# Nanobody variants against an XkdN-like protein

Our target is an XkdN-like protein: MSNIIDKLMEKDLDTLKEASKKDLEITRLSEVFNEPFTVTVKEISYKRIADLRMLATEDGIADESQFLQFVVTDGIVSPDFGAKELLQKFQVPSKQALFTKLFKAGELELIAREVLALSGYGDKAIKKAINEVKN

Our starting nanobody, numbered sequentially rather than by an antibody scheme, is: EVQLVESGGGVVQPGGSLRLSCAASGFTISSIKMYWYRQAAGIERELIASISSRGSIQYVDSVKGRFTISRDNSENTMYLQMNSLRAEDTGLYYCAALNTDPEQFTEYWGQGTLVTVSS

Computed backbone of the complex, before any changes:
């Protein structure tokens, strides 16, 4: 009997796939405000990432920049950049439009990469099993 | 002011058909990307079909061959023809429109129309 099967029988599926979150500091903005500027990001489900890639594809041509913008939009959960007072102050219709004014292009890309890593696309998500051979 | 109003939902038996409409105002539907989403109770909202401003159409595999997205520019209305309906198609169906201009990026949603597939 596999010990792994017994362990799986003990756990609820929701416990096994609980969504990950992580705080990111945007150092440029921390310097502007003279205090840490932090956003919280979450992982995005497999189905949602597939949807975002479909949204970012036109005539069979994928737009990677647009995909990353969608990833940032879905990934950032805190603070509430969609607050009406904030959108009014910056004269933008949405938090997505605010992100393009607030963050530099490289910052948006880095945030998206962190969201994707949380979603299992990072280099450390899987490694080869190491078998020890003893004489 | 942008508005999207869905209609055409209802109760239908498995194997039946429904045609959903999404009437748009405040923009010309041929100038913007438009989508159909659905949401079953307790499940994450899912994209099911899209039509780009240039008329390029995409479907997710679960509806391909059964659902047809279209639009009528003269009525400023998008449609979803749903054939061979199954119980798993039950849910709240939303149309959406997406402005992808980075400085004007916004997503508009309708209120949804309920589709129930049951015997």
């Amino acid at each position: 009997m596999s010990n792994i099967i017994d362990k799986l029988m003990e756990k609820d599926l929701d416990t096994l796939k609980e969504a990950s979150k992580k705080d990111l500091e945007i150092t440029r903005l921390s310097e502007v405000f003279n205090e840490p500027f932090t956003v919280t990001v979450k992982e995005i489900s497999y189905k949602r990432i597939a949807d975002l890639r479909m949204l970012a594809t036109e005539d069979g041509i994928a737009d990677e920049s647009q995909f990353l913008q969608f990833v940032v939009t879905d990934g950032i959960v805190s603070p509430d950049f969609g607050a009406k007072e904030l959108l009014q102050k910056f004269q933008v219709p949405s938090k997505q439009a605010l992100f393009t004014k607030l963050f530099k292009a490289g910052e948006l890309e880095l945030i998206a990469r962190e969201v994707l890593a949380l979603s299992g696309y990072g280099d450390k998500a899987i490694k080869k099993a190491i078998n020890e051979v003893k004489n | 002011e942008v508005q999207l109003v869905e209609s055409g939902g209802g109760v239908v038996q498995p194997g039946g058909s429904l045609r959903l409409s999404c009437a748009a105002s405040g923009f010309t539907i041929s100038s913007i990307k438009m989508y159909w989403y659905r949401q079953a109770a307790g499940i994450e909202r899912e994209l099911i079909a899209s039509i780009s401003s240039r008329g390029s159409i995409q479907y997710v595999d679960s509806v391909k061959g059964r659902f047809t997205i279209s639009r009528d520019n003269s009525e400023n209305t998008m449609y979803l023809q749903m054939n061979s309906l199954r119980a798993e198609d039950t849910g709240l169906y939303y149309c959406a429109a997406l402005n992808t201009d980075p400085e004007q990026f916004t997503e508009y949603w309708g209120q949804g129309t309920l589709v129930t597939v049951s015997s």

Every structure and binding effect here is computed rather than measured, so any of them may be mistaken.

## 1. Positions 52 and 106

We begin by changing the nanobody's serine 52 to aspartate, in CDR2, and threonine 106 to isoleucine, in CDR3. This mutant scores far below the starting design. Originally, Ser52 hydrogen-bonds to the target's Glu58, and Thr106 rests against its Pro93. The mutant cannot be placed reliably on the target, so we have no new contacts to inspect. An aspartate beside a glutamate could be repelled, but either replacement might be responsible. The start remains our parent sequence, the best design so far, on which we build the next mutant.

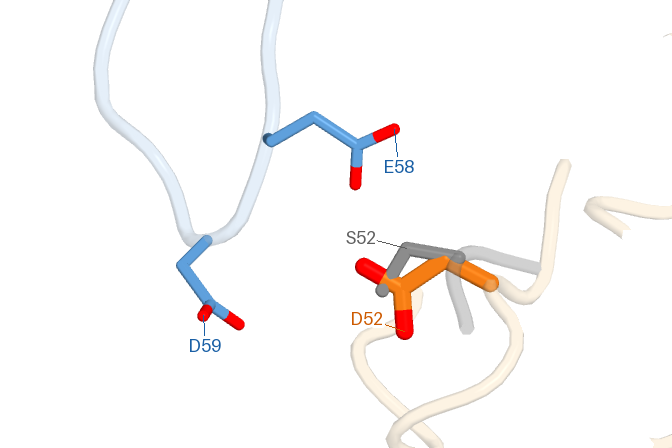
Serine 52 to aspartate, with the old side chain in gray, the new one in orange, and the target's Glu58 and Asp59 in blue. In every panel, a dashed line is a polar contact in that particular model; the text counts only contacts that most of the models share.

## 2. Positions 105 and 106

Next come phenylalanine 105 to methionine and threonine 106 to alanine, both in CDR3. Together they are predicted to improve binding. Met105 keeps the ring's contacts with the target's Phe70 and Gln96, and the backbone hydrogen bond to Ser94, while trading Ala97 for Gln69. Ala106 still meets Pro93, and the binder's Arg54 gains a salt bridge to Glu58. Flexible methionine may fit this surface better, though we cannot divide the credit. We carry both replacements forward.

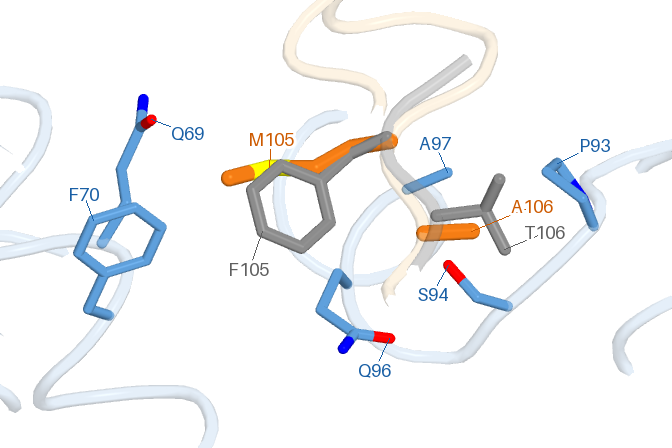
Phenylalanine 105 to methionine and threonine 106 to alanine, among the target's Gln69, Phe70, Pro93, Ser94, Gln96 and Ala97.

## 3. Position 32

In CDR1, we change isoleucine 32 to phenylalanine. This mutant is expected to be a stronger binder. Neither residue makes lasting contact with the target, so the contacts do not tell us why. Perhaps the larger ring helps support its own loop. Phe32 joins the parent sequence.

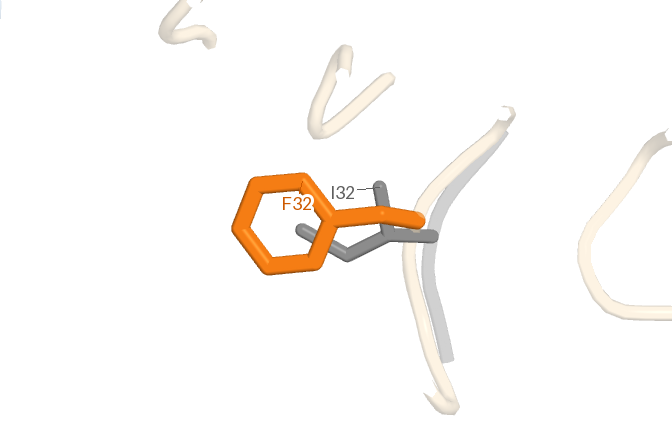
Isoleucine 32 to phenylalanine, with no target residue near enough to show.

## 4. Position 107

Now take glutamate 107 to aspartate, in CDR3. The result is a large predicted loss. Glu107 only grazes the target's Gln96, and with aspartate no dependable binding arrangement emerges. We have kept the charge and removed just one methylene group, and so faint a contact hardly explains the effect. The extra reach may matter to the shape of CDR3. We keep glutamate.

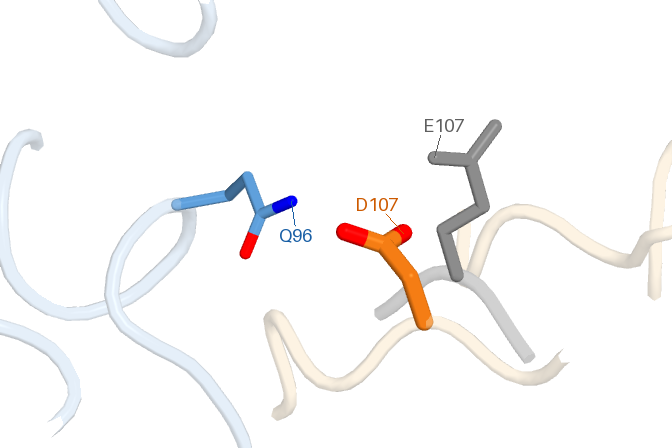
Glutamate 107 to aspartate near the target's Gln96, with the mutant overlaid on the pose of the parent sequence.

## 5. Positions 33 and 104

Here we pair lysine 33 to tyrosine, in CDR1, with glutamine 104 to asparagine, in CDR3. The combination is predicted to be very damaging. Lys33 hydrogen-bonds to the target's backbone at Leu55, whereas tyrosine bonds at Thr57, and the binder's Gln58 stops packing against that threonine. Position 104 stays at the margin, close to the target's Pro93. The bulky ring may disturb its neighbors, but we have not isolated its effect. Neither replacement stays.

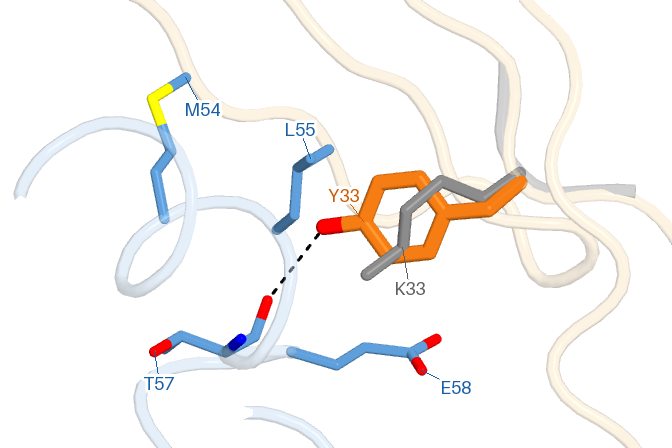
Lysine 33 to tyrosine, beside the target's Met54, Leu55, Thr57 and Glu58.

## 6. Positions 58 and 104

This mutant takes glutamine 58 to tyrosine, in CDR2, and glutamine 104 to phenylalanine. It scores below the parent sequence. The binder's Gln58 hydrogen-bonds to the target's backbone at Met54 and Thr57. Tyrosine lies against Met54 without those bonds, and the framework's Leu47 and Val60 lose their packing with that methionine too. Phe104 merely brushes the target's Pro93. The losses around Met54 look the likelier cause, although the replacements come together. We retain both glutamines.

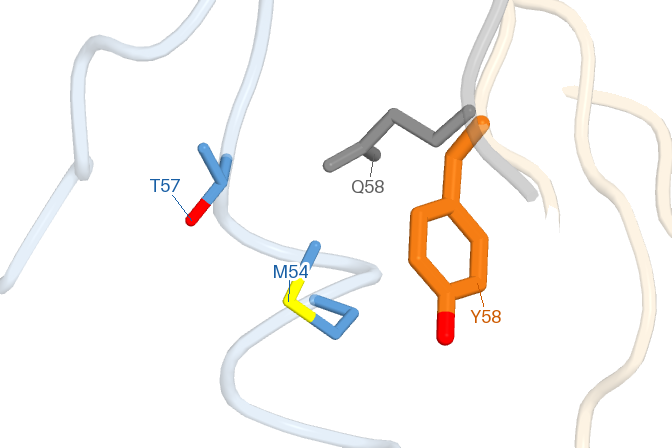
Glutamine 58 to tyrosine, with the target's Met54 and Thr57.

## 7. Position 102

What about proline 102 to histidine, in CDR3? It is predicted to impair binding. The proline's backbone hydrogen-bonds to the target's Thr100. Histidine gives that up, leaning on Gln66 and bonding to Gln69 instead. Notice that new contacts need not add up to a gain. Proline restricts the backbone, and that stiffness may be worth more to this loop. Pro102 stays.

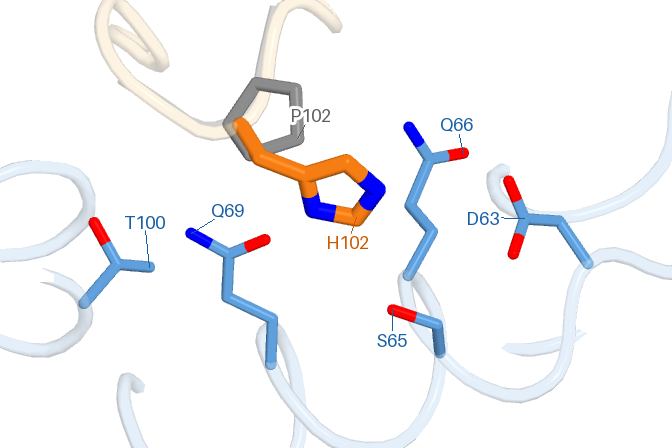
Proline 102 to histidine, near the target's Asp63, Ser65, Gln66, Gln69 and Thr100.

## 8. Position 35

Back in CDR1, we change tyrosine 35 to aspartate. This is predicted to be tolerated, with little change either way. Tyrosine sits against the target's Leu55, which aspartate scarcely reaches. Meanwhile, the binder's Leu98 picks up contact with Leu55, and its Gln58 loses packing with Thr57. Leu98 may be compensating for the missing ring. With no clear gain, the parent sequence stands.

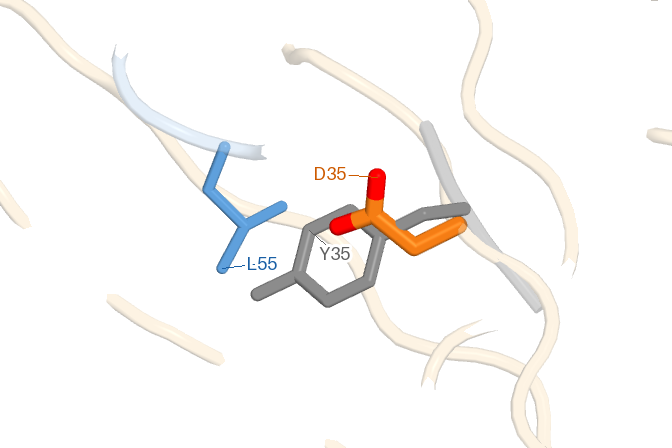
Tyrosine 35 to aspartate, facing the target's Leu55.

## 9. Position 103

We turn to glutamate 103 to tryptophan, in CDR3. This mutant is expected to be a much weaker binder. Glutamate only skims the target's Pro93, Ala97 and Thr100, while tryptophan settles against Lys101. Losing a negative charge near that lysine could be costly, or the large ring could distort the loop; the contacts alone do not decide it. We keep Glu103.

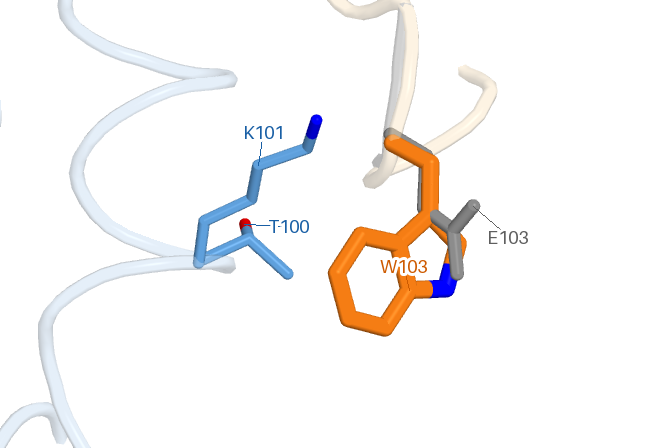
Glutamate 103 to tryptophan, beside the target's Thr100 and Lys101.

## 10. Position 33

Now consider lysine 33 to arginine, in CDR1. We get a predicted loss. Arginine forms a salt bridge with the target's Glu58, but its hydrogen bond goes to the backbone of Thr57 instead of Leu55, and the binder's Gln58 loses its packing against Thr57. We saw the same shift with tyrosine. This suggests that lysine's size and reach matter beyond its charge, and lysine stays.

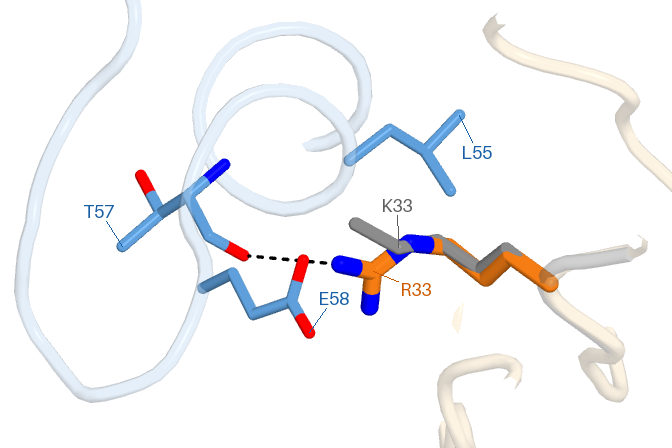
Lysine 33 to arginine, with the target's Leu55, Thr57 and Glu58.

## 11. Position 35

This time we change tyrosine 35 to leucine, in CDR1. The replacement is predicted to be advantageous. Leucine preserves the contact with the target's Leu55, and over in CDR3 the backbone of Pro102 gains a hydrogen bond to the target's Gln69. Since aspartate is tolerated here, hydrophobicity cannot be the whole story. Leucine may offer nonpolar packing without the ring's bulk, letting the binder settle differently. We carry Leu35 forward.

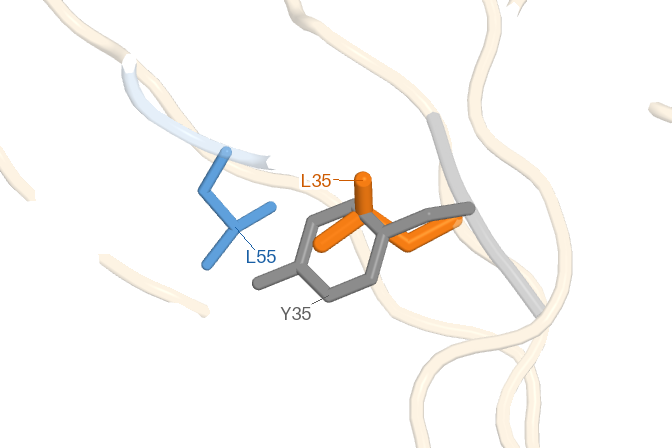
Tyrosine 35 to leucine, facing the target's Leu55.

## 12. Position 105

Returning to CDR3, we change methionine 105 to histidine. The mutant scores below the parent sequence. Histidine keeps the backbone bond to the target's Ser94 and contacts Gln96 and Ala97, but lets go of Gln69 and Phe70. The binder's Pro102 also loses its bond to Gln69, and Ser56 its packing with Glu58. Both phenylalanine and methionine reach Phe70, so a more polar ring probably suits this patch less well. Met105 stays.

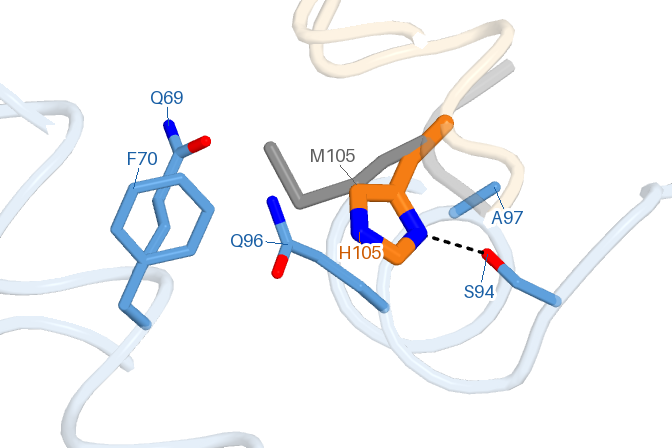
Methionine 105 to histidine, among the target's Gln69, Phe70, Ser94, Gln96 and Ala97.

## 13. Positions 50 and 59

In CDR2, we combine serine 50 to threonine with tyrosine 59 to leucine. Predicted binding is essentially unchanged. Both positions have only glancing contact with the target's Met54, before and after, and Thr50 also edges toward Leu55. The binder's Ser56 loses its packing against Glu58 with no evident net cost. These seem to be peripheral positions, and we adopt neither replacement.

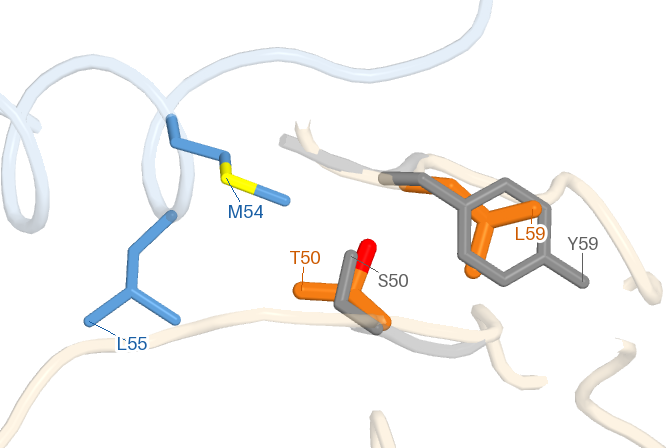
Serine 50 to threonine and tyrosine 59 to leucine, near the target's Met54 and Leu55.

## 14. Positions 104 and 106

Next we have glutamine 104 to alanine and alanine 106 to threonine, in CDR3. This mutant scores about level with the parent sequence. Position 104 still lightly brushes the target's Pro93 and Ala97, and either residue at 106 rests on Pro93. Restoring threonine without a clear penalty hints that methionine drives the gain in our second mutant, though Ala104 clouds that comparison. We leave the parent sequence alone.

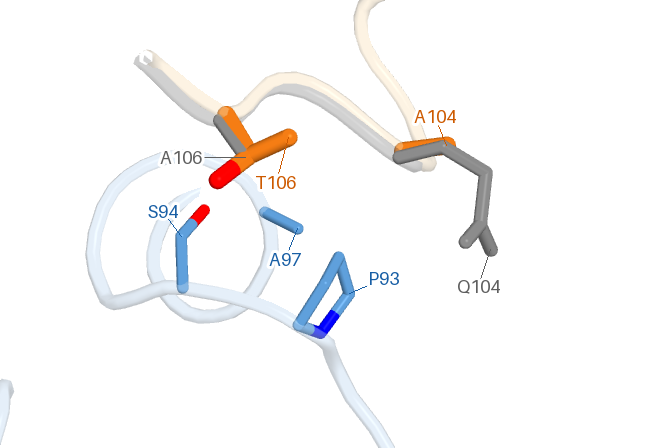
Alanine 106 to threonine and glutamine 104 to alanine, with the target's Pro93, Ser94 and Ala97.

## 15. Positions 33 and 102

Now we join lysine 33 to valine, in CDR1, with proline 102 to tyrosine, in CDR3. The pair is predicted to impair binding severely. In the parent sequence, Lys33 bonds to the backbone of the target's Leu55, and Pro102's backbone bonds to Gln69. The mutant's placement is too uncertain to interpret. Valine's side chain cannot donate a hydrogen bond, and tyrosine lacks proline's rigidity, so both may contribute. We keep neither.

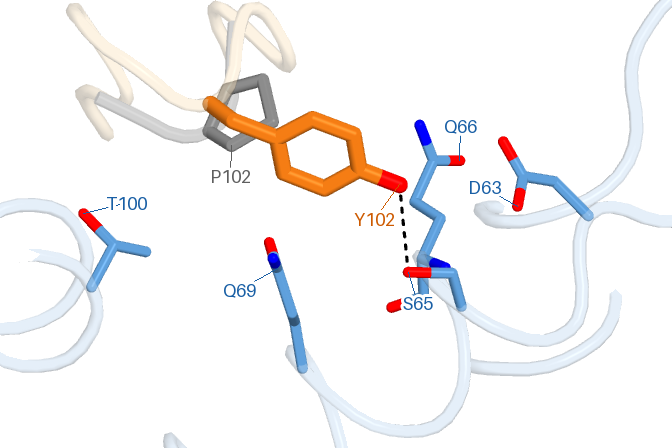
Proline 102 to tyrosine, near the target's Asp63, Ser65, Gln66, Gln69 and Thr100.

## 16. Position 54

What happens when we change arginine 54 to lysine, in CDR2? The replacement is predicted to be tolerated, with no clear gain. Arginine makes a salt bridge with the target's Glu58, while lysine hardly reaches it. Perhaps a nearby positive charge is enough, or the bridge contributes little in competition with water. Arg54 remains.

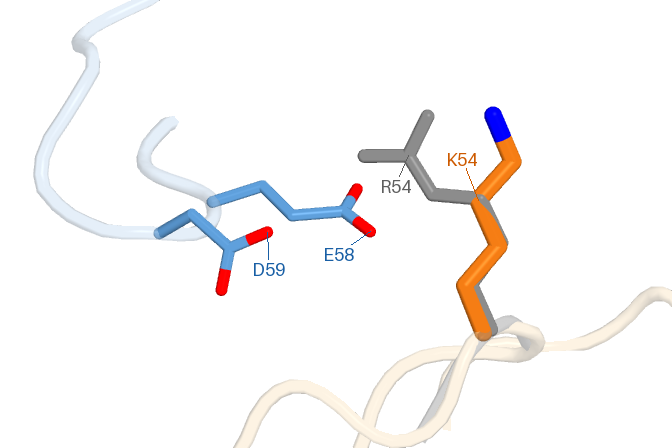
Arginine 54 to lysine, beside the target's Glu58 and Asp59.

## 17. Positions 35 and 104

Here we change leucine 35 to tyrosine, in CDR1, and glutamine 104 to asparagine, in CDR3. This mutant is expected to be a weaker binder. Tyr35 still meets the target's Leu55, and Asn104 remains on the fringe of Pro93 and Ala97, but the binder's Pro102 loses its backbone bond to Gln69. That reverses what we saw on introducing leucine and points toward position 35, without clearing asparagine. We retain the parent sequence.

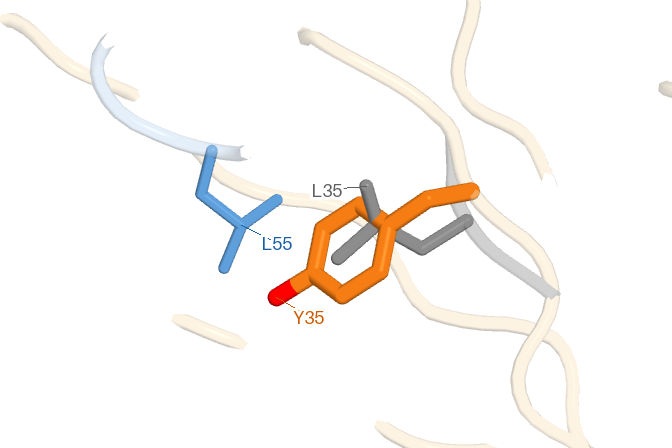
Leucine 35 to tyrosine, facing the target's Leu55.

## What the predictions favor

Our best design overall is the eleventh mutant: EVQLVESGGGVVQPGGSLRLSCAASGFTISSFKMLWYRQAAGIERELIASISSRGSIQYVDSVKGRFTISRDNSENTMYLQMNSLRAEDTGLYYCAALNTDPEQMAEYWGQGTLVTVSS

It carries isoleucine 32 to phenylalanine, tyrosine 35 to leucine, phenylalanine 105 to methionine and threonine 106 to alanine. It scores far above the start, and its interface is modelled with confidence.

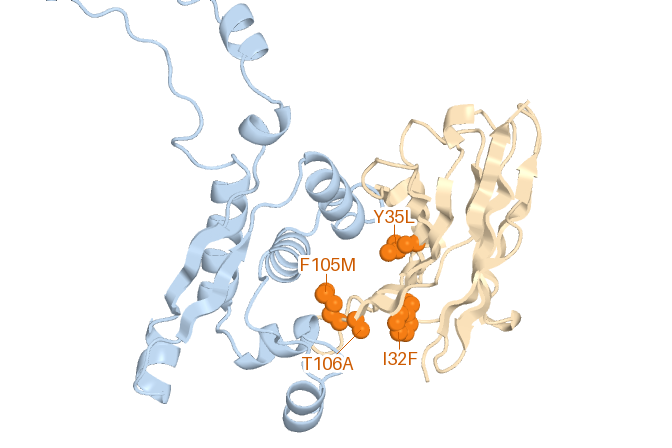
The whole final complex, with the target in pale blue, the binder in pale orange, and side chains that differ from the start as orange spheres.

So what does this target want? Around its Met54 and Leu55, the predictions favor compact nonpolar packing from the binder's Leu35 and Leu47, with Lys33 and Gln58 hydrogen-bonding to the target's backbone. Its acidic Glu58 and Asp59 are met by small hydroxyl groups at binder positions 52 and 56 and a positive residue at 54. The framework helps too, with Tyr37, Glu44 and the backbone of Leu47 bonding to the target's Arg48, Ser45 and Asp51, respectively.

At the target's Phe70, the favored design offers hydrophobic Leu98 and Met105, with alanine or threonine at 106 against the target's Pro93. The predictions also favor proline at binder position 102, along with Phe32, Glu103 and Glu107, even though those three make little direct contact.

They argue against arginine at 33, histidine at 102 or 105, tryptophan at 103 and aspartate at 107. Less certainly, because the evidence comes from paired replacements, they disfavor an acid at 52, tyrosine at 33, 58 or 102, and valine at 33.